The nanobody covers a patch on a bacterial RNA-binding S4 domain-containing protein where a strand, the loop that follows it and a short helix lie together. The surface mixes exposed hydrophobic side chains with glutamates and accessible backbone.

Target: MVETSGPAIRLDKWLWHARFVKTRGLGADYAERGRVRLNGQPALKAHQNIRIGDVLTLGFGPKPRVVRVLGLGERRGPAPEAQMLYEDITPAG

Starting nanobody: QVQLQESGGGLVQPGGSLRLSCAASGTSSRILVMGWYRQAPGKERELVASIIYTGRTLYAESVEGRFTISRDNVKNTLYLQMNSLKPEDTAMYYCRDITYNSWGQGTQVTVSS

Predicted complex (target, then binder):
Amino acid sequence: MVETSGPAIRLDKWLWHARFVKTRGLGADYAERGRVRLNGQPALKAHQNIRIGDVLTLGFGPKPRVVRVLGLGERRGPAPEAQMLYEDITPAG
Amino acid sequence: QVQLQESGGGLVQPGGSLRLSCAASGTSSRILVMGWYRQAPGKERELVASIIYTGRTLYAESVEGRFTISRDNVKNTLYLQMNSLKPEDTAMYYCRDITYNSWGQGTQVTVSS
């Protein structure tokens, strides 16, 4: 079975690049504790690959956030740079 | 692979205007997020403005109200209209396909009194 083509990044690394977590280790922990859904399914592995266009549900606070991956990032940059890696599509209400 | 070519840089007096262009060519892949960055000597490269495929824009505080980012989907071209230029806007300006992490070669903008 062949994975989808195109660039990919580990979920834990992306969460850190996009500034959803302060450390890569915390990103891995949240993923492995079931705090992340990938395209509607639980993401149970920190090294789970994600790609441009994937939708993540992030259960990191009192309300879940839903984001679409727009970029993979090369680094954990300043907040404005990180914000360009995703669009927030959390339903209103 | 997207190829990016900037143009429109130059020397202007304070208060002047320039319009930067960035032509995107290569594959027919849809570009979701594009932006302009700048780097002044001795400083880190910083985001100036960005636009996503839905038309939503983001500006750095230092340029908001003076710069306007826009996109021509027919020509596949990104623009940065820079008004009320200040000496501190002097930098090499780079076009970036943020989604696939591609950079242009840069175009120099110099604002001198």

Numbering runs sequentially along each chain, with no antibody scheme. At the outset, binder V33, S50, L58 and I98 gather around target M84 in the helix, while L32, V33, I52 and T99 meet target L70. Every structure and effect here is a computer prediction, untested at the bench. Each mutant is compared with the template, the best design up to that point.

## Lysine at 50

S to K at position 50, in CDR2, is predicted to be severely damaging. The serine lies against target M84, whereas the mutant cannot be placed on the target with confidence. A long, charged side chain probably suits this nonpolar neighbour poorly.

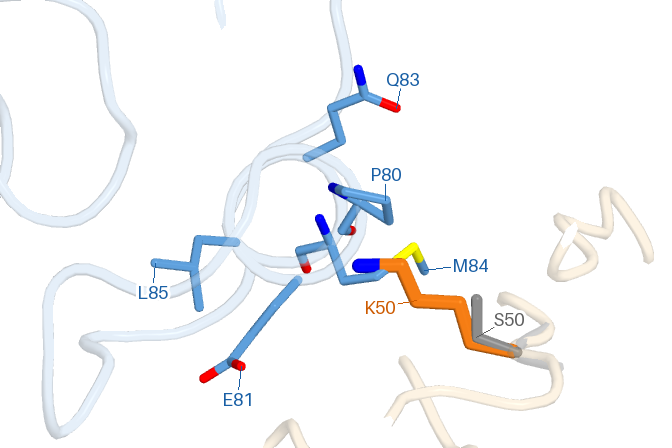
S to K at 50, overlaid on the template's pose, with the old side chain gray, the new one orange and target P80, E81, Q83, M84 and L85 blue. These views use one predicted model apiece and draw its polar contacts as dashes; some don't hold up in repeat predictions, and the text doesn't count them.

## Phenylalanine at 50

S to F at position 50 is predicted to be neutral. The ring keeps the contact with target M84 and also reaches Q83, so bulk alone seems not to be lysine's problem. Serine stays.

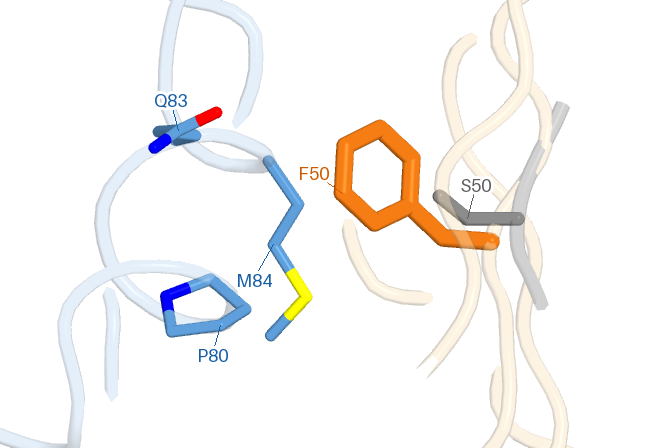
S to F at 50, beside target P80, Q83 and M84.

## Glutamate at 50

With S to E at position 50, computed binding goes down sharply. The contact with target M84 gives way to an uncertain docking. Both charges fare badly here, which suggests a cost for burying either against the methionine.

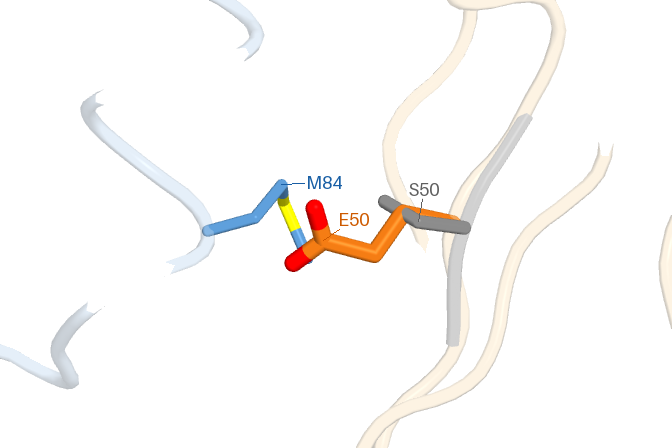
S to E at 50, overlaid on the template's pose near target M84.

## Valine at 98

I to V at position 98, in CDR3, is predicted to be tolerated. The shorter side chain still touches target M84, and binder L58 picks up target Q83, for no net gain. The template is unchanged.

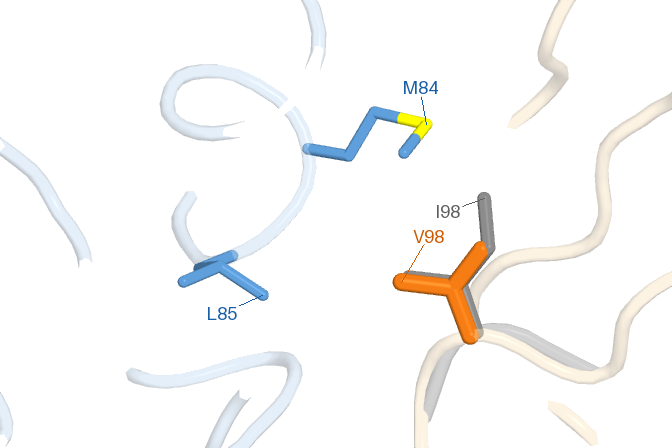
I to V at 98, with target M84 and L85.

## Threonine at 53

Y to T at position 53, in CDR2, leaves computed binding about level. Threonine gives up the tyrosine's hydrogen bond and packing with target E87. A new hydrogen bond from binder R56 to the backbone of target Y86 may compensate. Tyrosine is retained.

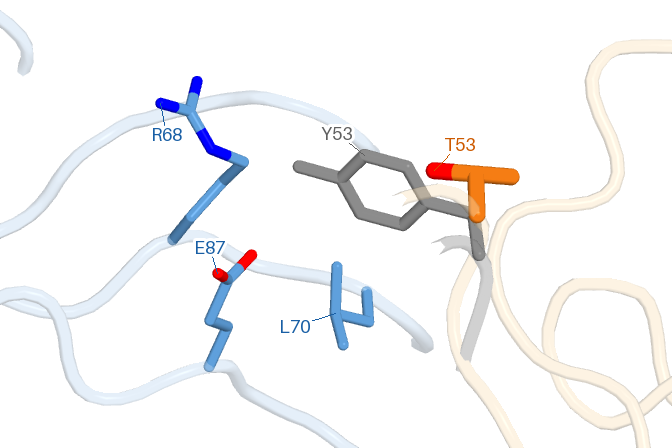
Y to T at 53, near target R68, L70 and E87.

## Tyrosine at 29

S to Y at position 29, in CDR1, is predicted to strengthen binding. Serine has no lasting contact, and the ring only grazes target E3 and G6. The benefit may be indirect: binder R96 gains a salt bridge to target E81, N101 a hydrogen bond to the backbone of target G73, and W103 one to target E74. This becomes the template.

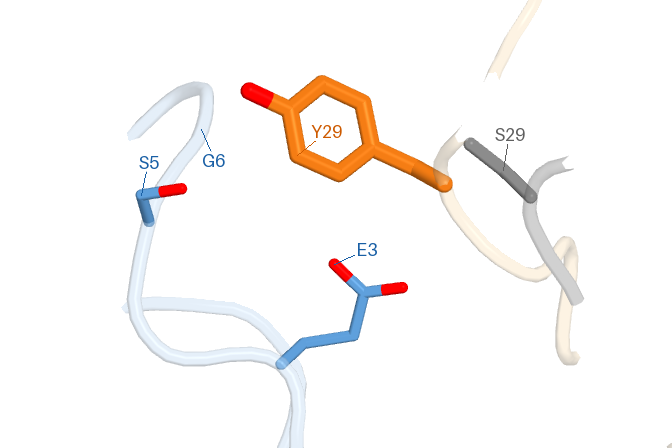
S to Y at 29, alongside target E3, S5 and G6.

## Valine at 58

L to V at position 58, in CDR2, is predicted to be neutral. Valine loses the leucine's contacts with target P80 and M84. Binder I98 settles against M84, while W103 loses its bond to target E74, and these shifts may cancel. The substitution is not adopted.

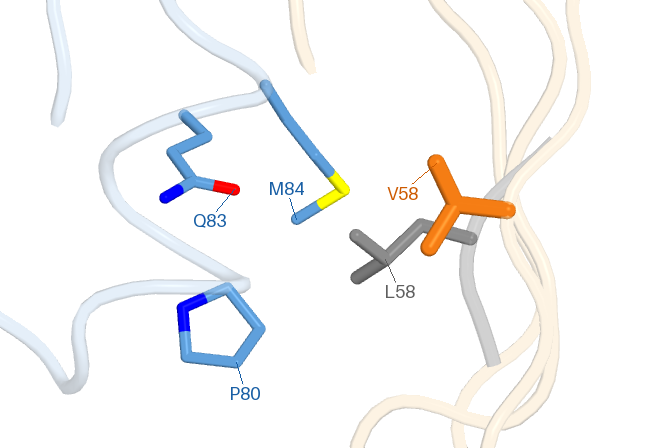
L to V at 58, facing target P80, Q83 and M84.

## Proline at 51

I to P at position 51, in CDR2, ranks far lower. The isoleucine only brushes target M84, yet the mutant has no reliable placement. Proline lacks a backbone amide hydrogen and may distort the strand carrying binder S50 and I52.

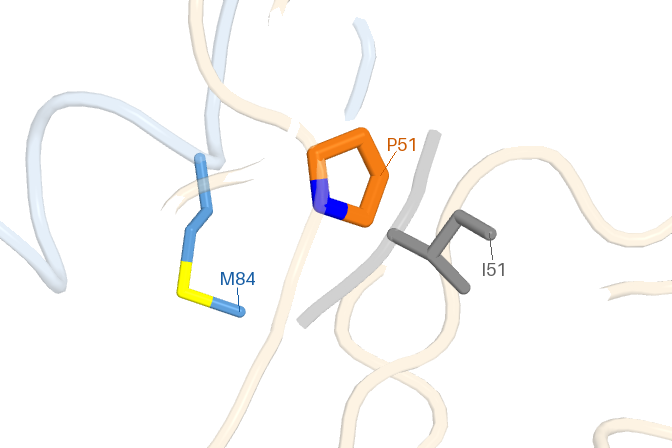
I to P at 51, with target M84.

## Asparagine at 30

R to N at position 30, in CDR1, makes no appreciable difference to computed binding. Neither side chain engages the target consistently, so the charge appears dispensable. Arginine remains.

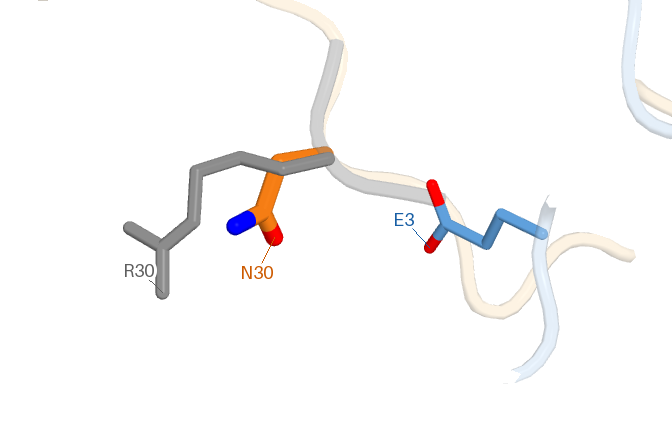
R to N at 30, near target E3.

## Methionine at 98

Computed binding goes up with I to M at position 98. In this template the isoleucine only skims target G71, L72, M84 and L85, whereas methionine rests firmly against M84. Its flexible, unbranched chain plausibly fits better than branched isoleucine or valine. It is carried forward.

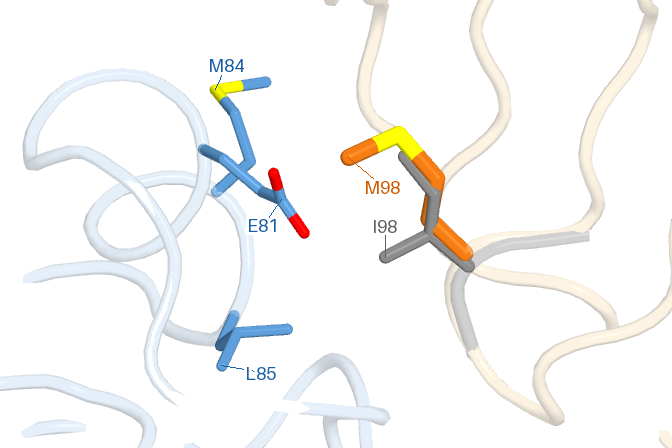
I to M at 98, among target E81, M84 and L85.

## Isoleucine at 28, valine at 58

S to I at position 28, in CDR1, together with L to V at position 58, is predicted to be beneficial. Residue 28 has no persistent target contact before or after. Valine keeps target P80 and M84 but drops Q83, and binder M98 slips off M84. These contacts do not explain the gain. Valine alone was neutral in an earlier template, but isoleucine is never tested alone, so credit stays open. Both enter the template.

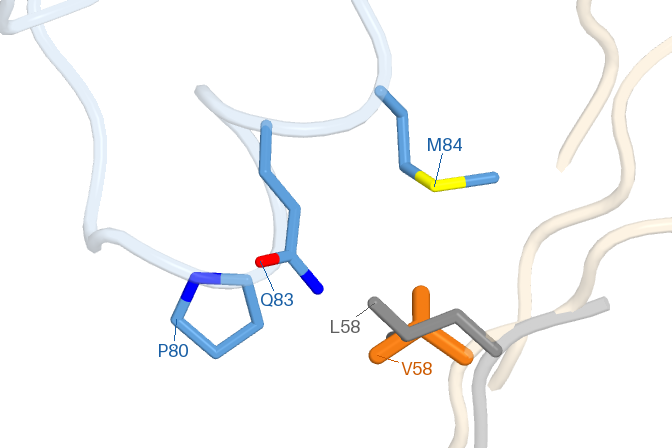
L to V at 58 in the double mutant, with target P80, Q83 and M84.

## Proline at 58

V to P at position 58 ranks higher. Proline keeps target M84 and releases P80, and binder M98 returns to M84. Binder I52 loses target L70, and R56 its bond to the backbone of target Y86. The compact, rigid ring may help organize the side chains around the methionine. Proline is kept.

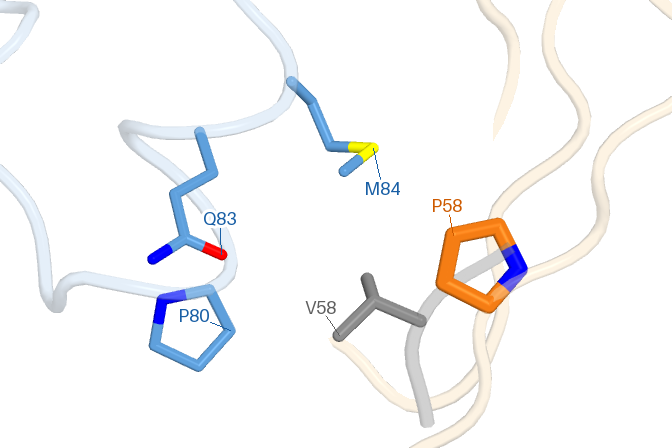
V to P at 58, opposite target P80, Q83 and M84.

## Tyrosine at 52

I to Y at position 52, in CDR2, is predicted to weaken binding greatly. The ring adds target L70 to the existing M84 contact, but binder P58 loses M84, framework Y37 and L47 lose target E81, and L47 shifts to target P80 and M84. The larger side chain seems to push the helix out of its seat.

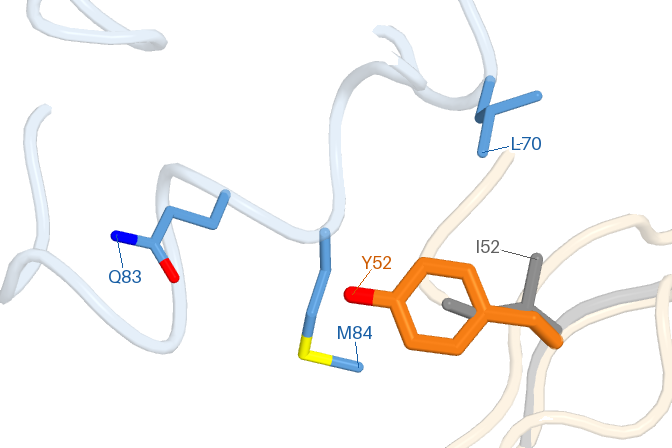
I to Y at 52, with target L70, Q83 and M84.

## Leucine at 98, arginine at 101

M to L at position 98 with N to R at position 101, both in CDR3, is predicted to be strongly deleterious. In the template, M98 touches target M84, and N101 lies along target G73 and E74, hydrogen bonding to the G73 backbone. The mutant yields no trustworthy complex, although arginine might seem a natural partner for E74. Either substitution could be responsible.

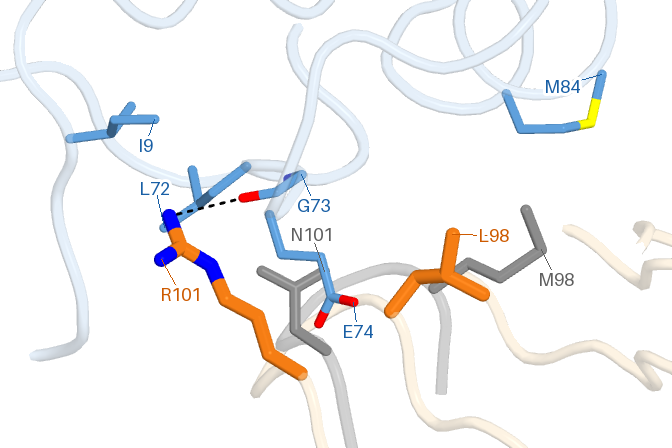
M to L at 98 and N to R at 101, with target I9, L72, G73, E74 and M84.

## Methionine at 99, serine at 101

T to M at position 99 plus N to S at position 101 ranks much lower. Binder T99 touches target I52, hydrogen bonds to the backbone of target L70 and pairs main chain to main chain with L72. No dependable binding mode remains. Methionine lacks the hydroxyl and serine may fall short of target G73, but their effects cannot be separated.

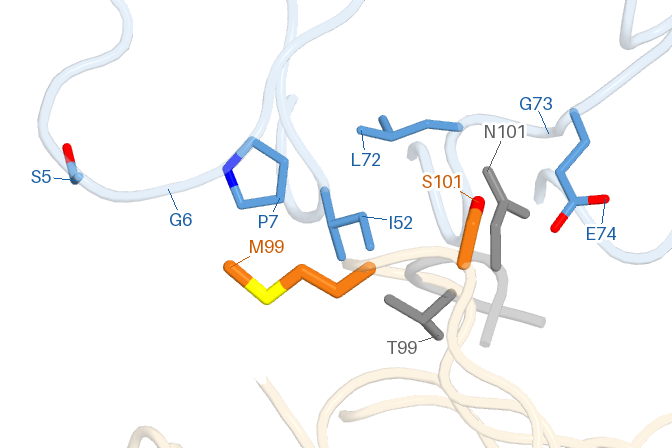
T to M at 99 and N to S at 101, with target P7, I52, L72, G73 and E74.

## Leucine at 52

I to L at position 52 is predicted to be tolerated. Leucine preserves the contact with target M84, suggesting that size matters more here than branching. The template keeps isoleucine.

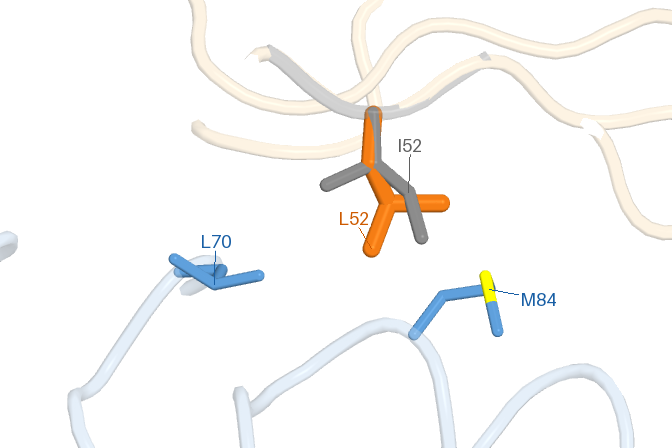
I to L at 52, beside target L70 and M84.

## Aspartate at 53, glutamine at 101

For Y to D at position 53 combined with N to Q at position 101, computed binding goes down steeply. The tyrosine hydrogen bonds to target R68 and E87 and leans on L70. Aspartate forms a salt bridge with R68 but brings its negative charge close to E87. Glutamine still touches target G73 and E74, without the backbone hydrogen bond.

Binder T54 gains target E87 and binder I52 gains target L70, while Y37 and L47 lose target E81. Repulsion, the missing bond or both could account for the drop.

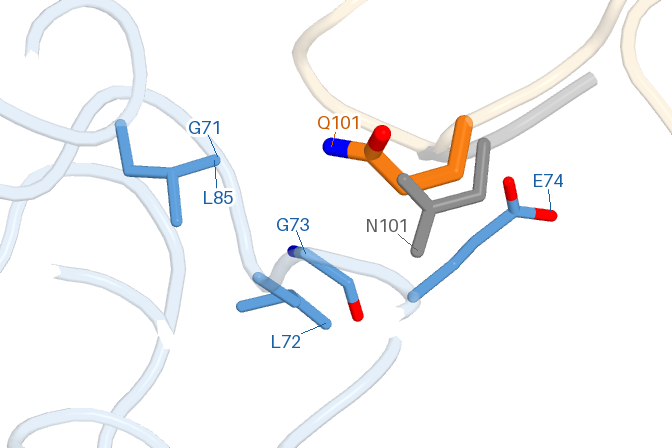
N to Q at 101 in the double mutant, with target G71, L72, G73, E74 and L85.

## Tyrosine at 101

N to Y at position 101 is predicted to be highly damaging. The ring stays against target G73 and E74 but loses the hydrogen bond to G73. Binder T99 also loses its main-chain bond to target L72, W103 its bond to E74, and Y29 its contact with target P7. The small asparagine apparently keeps CDR3 aligned with this loop.

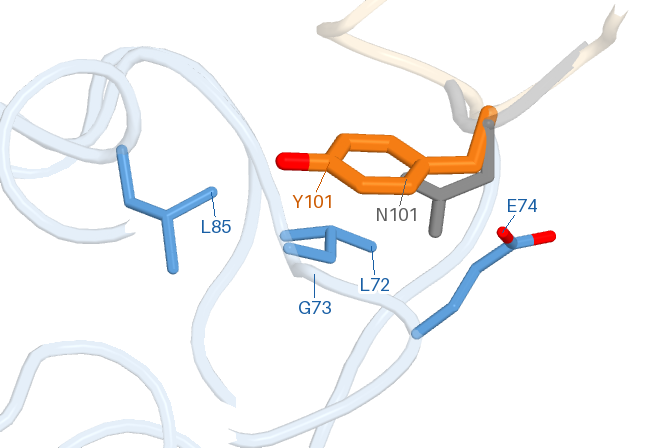
N to Y at 101, against target L72, G73, E74 and L85.

## What the target wants

The best design carries I28, Y29, P58 and M98. It ranks far higher than the start, and its interface is predicted with confidence.

Final nanobody: QVQLQESGGGLVQPGGSLRLSCAASGTIYRILVMGWYRQAPGKERELVASIIYTGRTPYAESVEGRFTISRDNVKNTLYLQMNSLKPEDTAMYYCRDMTYNSWGQGTQVTVSS

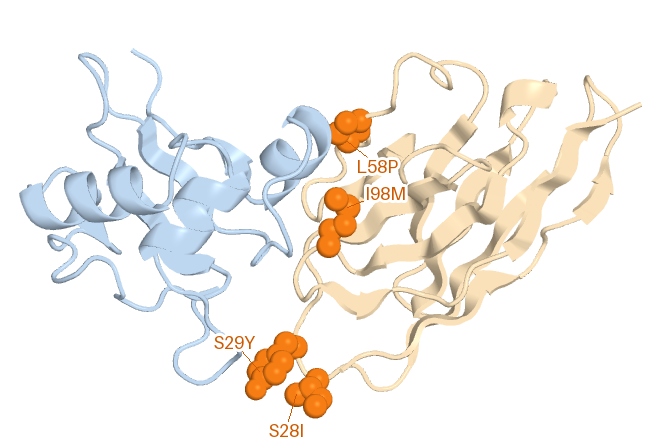
The final complex, with the target pale blue, the binder pale orange and side chains that differ from the start as orange spheres.

The predictions favor an uncharged, largely hydrophobic cradle for target M84, formed by binder V33, S50, I52, P58 and M98. They prefer methionine at 98 and proline at 58, and accept serine or phenylalanine at 50 and isoleucine or leucine at 52. Binder L32 and V33 cover target L70, and tyrosine at 29 reaches target G6 and P7.

Along target L70 to G73, the favored design uses short polar side chains, T99 and N101, to hydrogen bond with the backbone. Every mutant that replaces N101 ranks far lower, though only tyrosine is tested alone. Binder R96 pairs with target E74 and E81, supported by W103 at E74 and by Y37 and L47 at E81. Positions 30 and 53 appear more forgiving, accepting asparagine and threonine respectively.

The predictions argue against charge at 50, proline at 51, tyrosine at 52 or 101 and, less certainly, an acid at 53 beside target E87.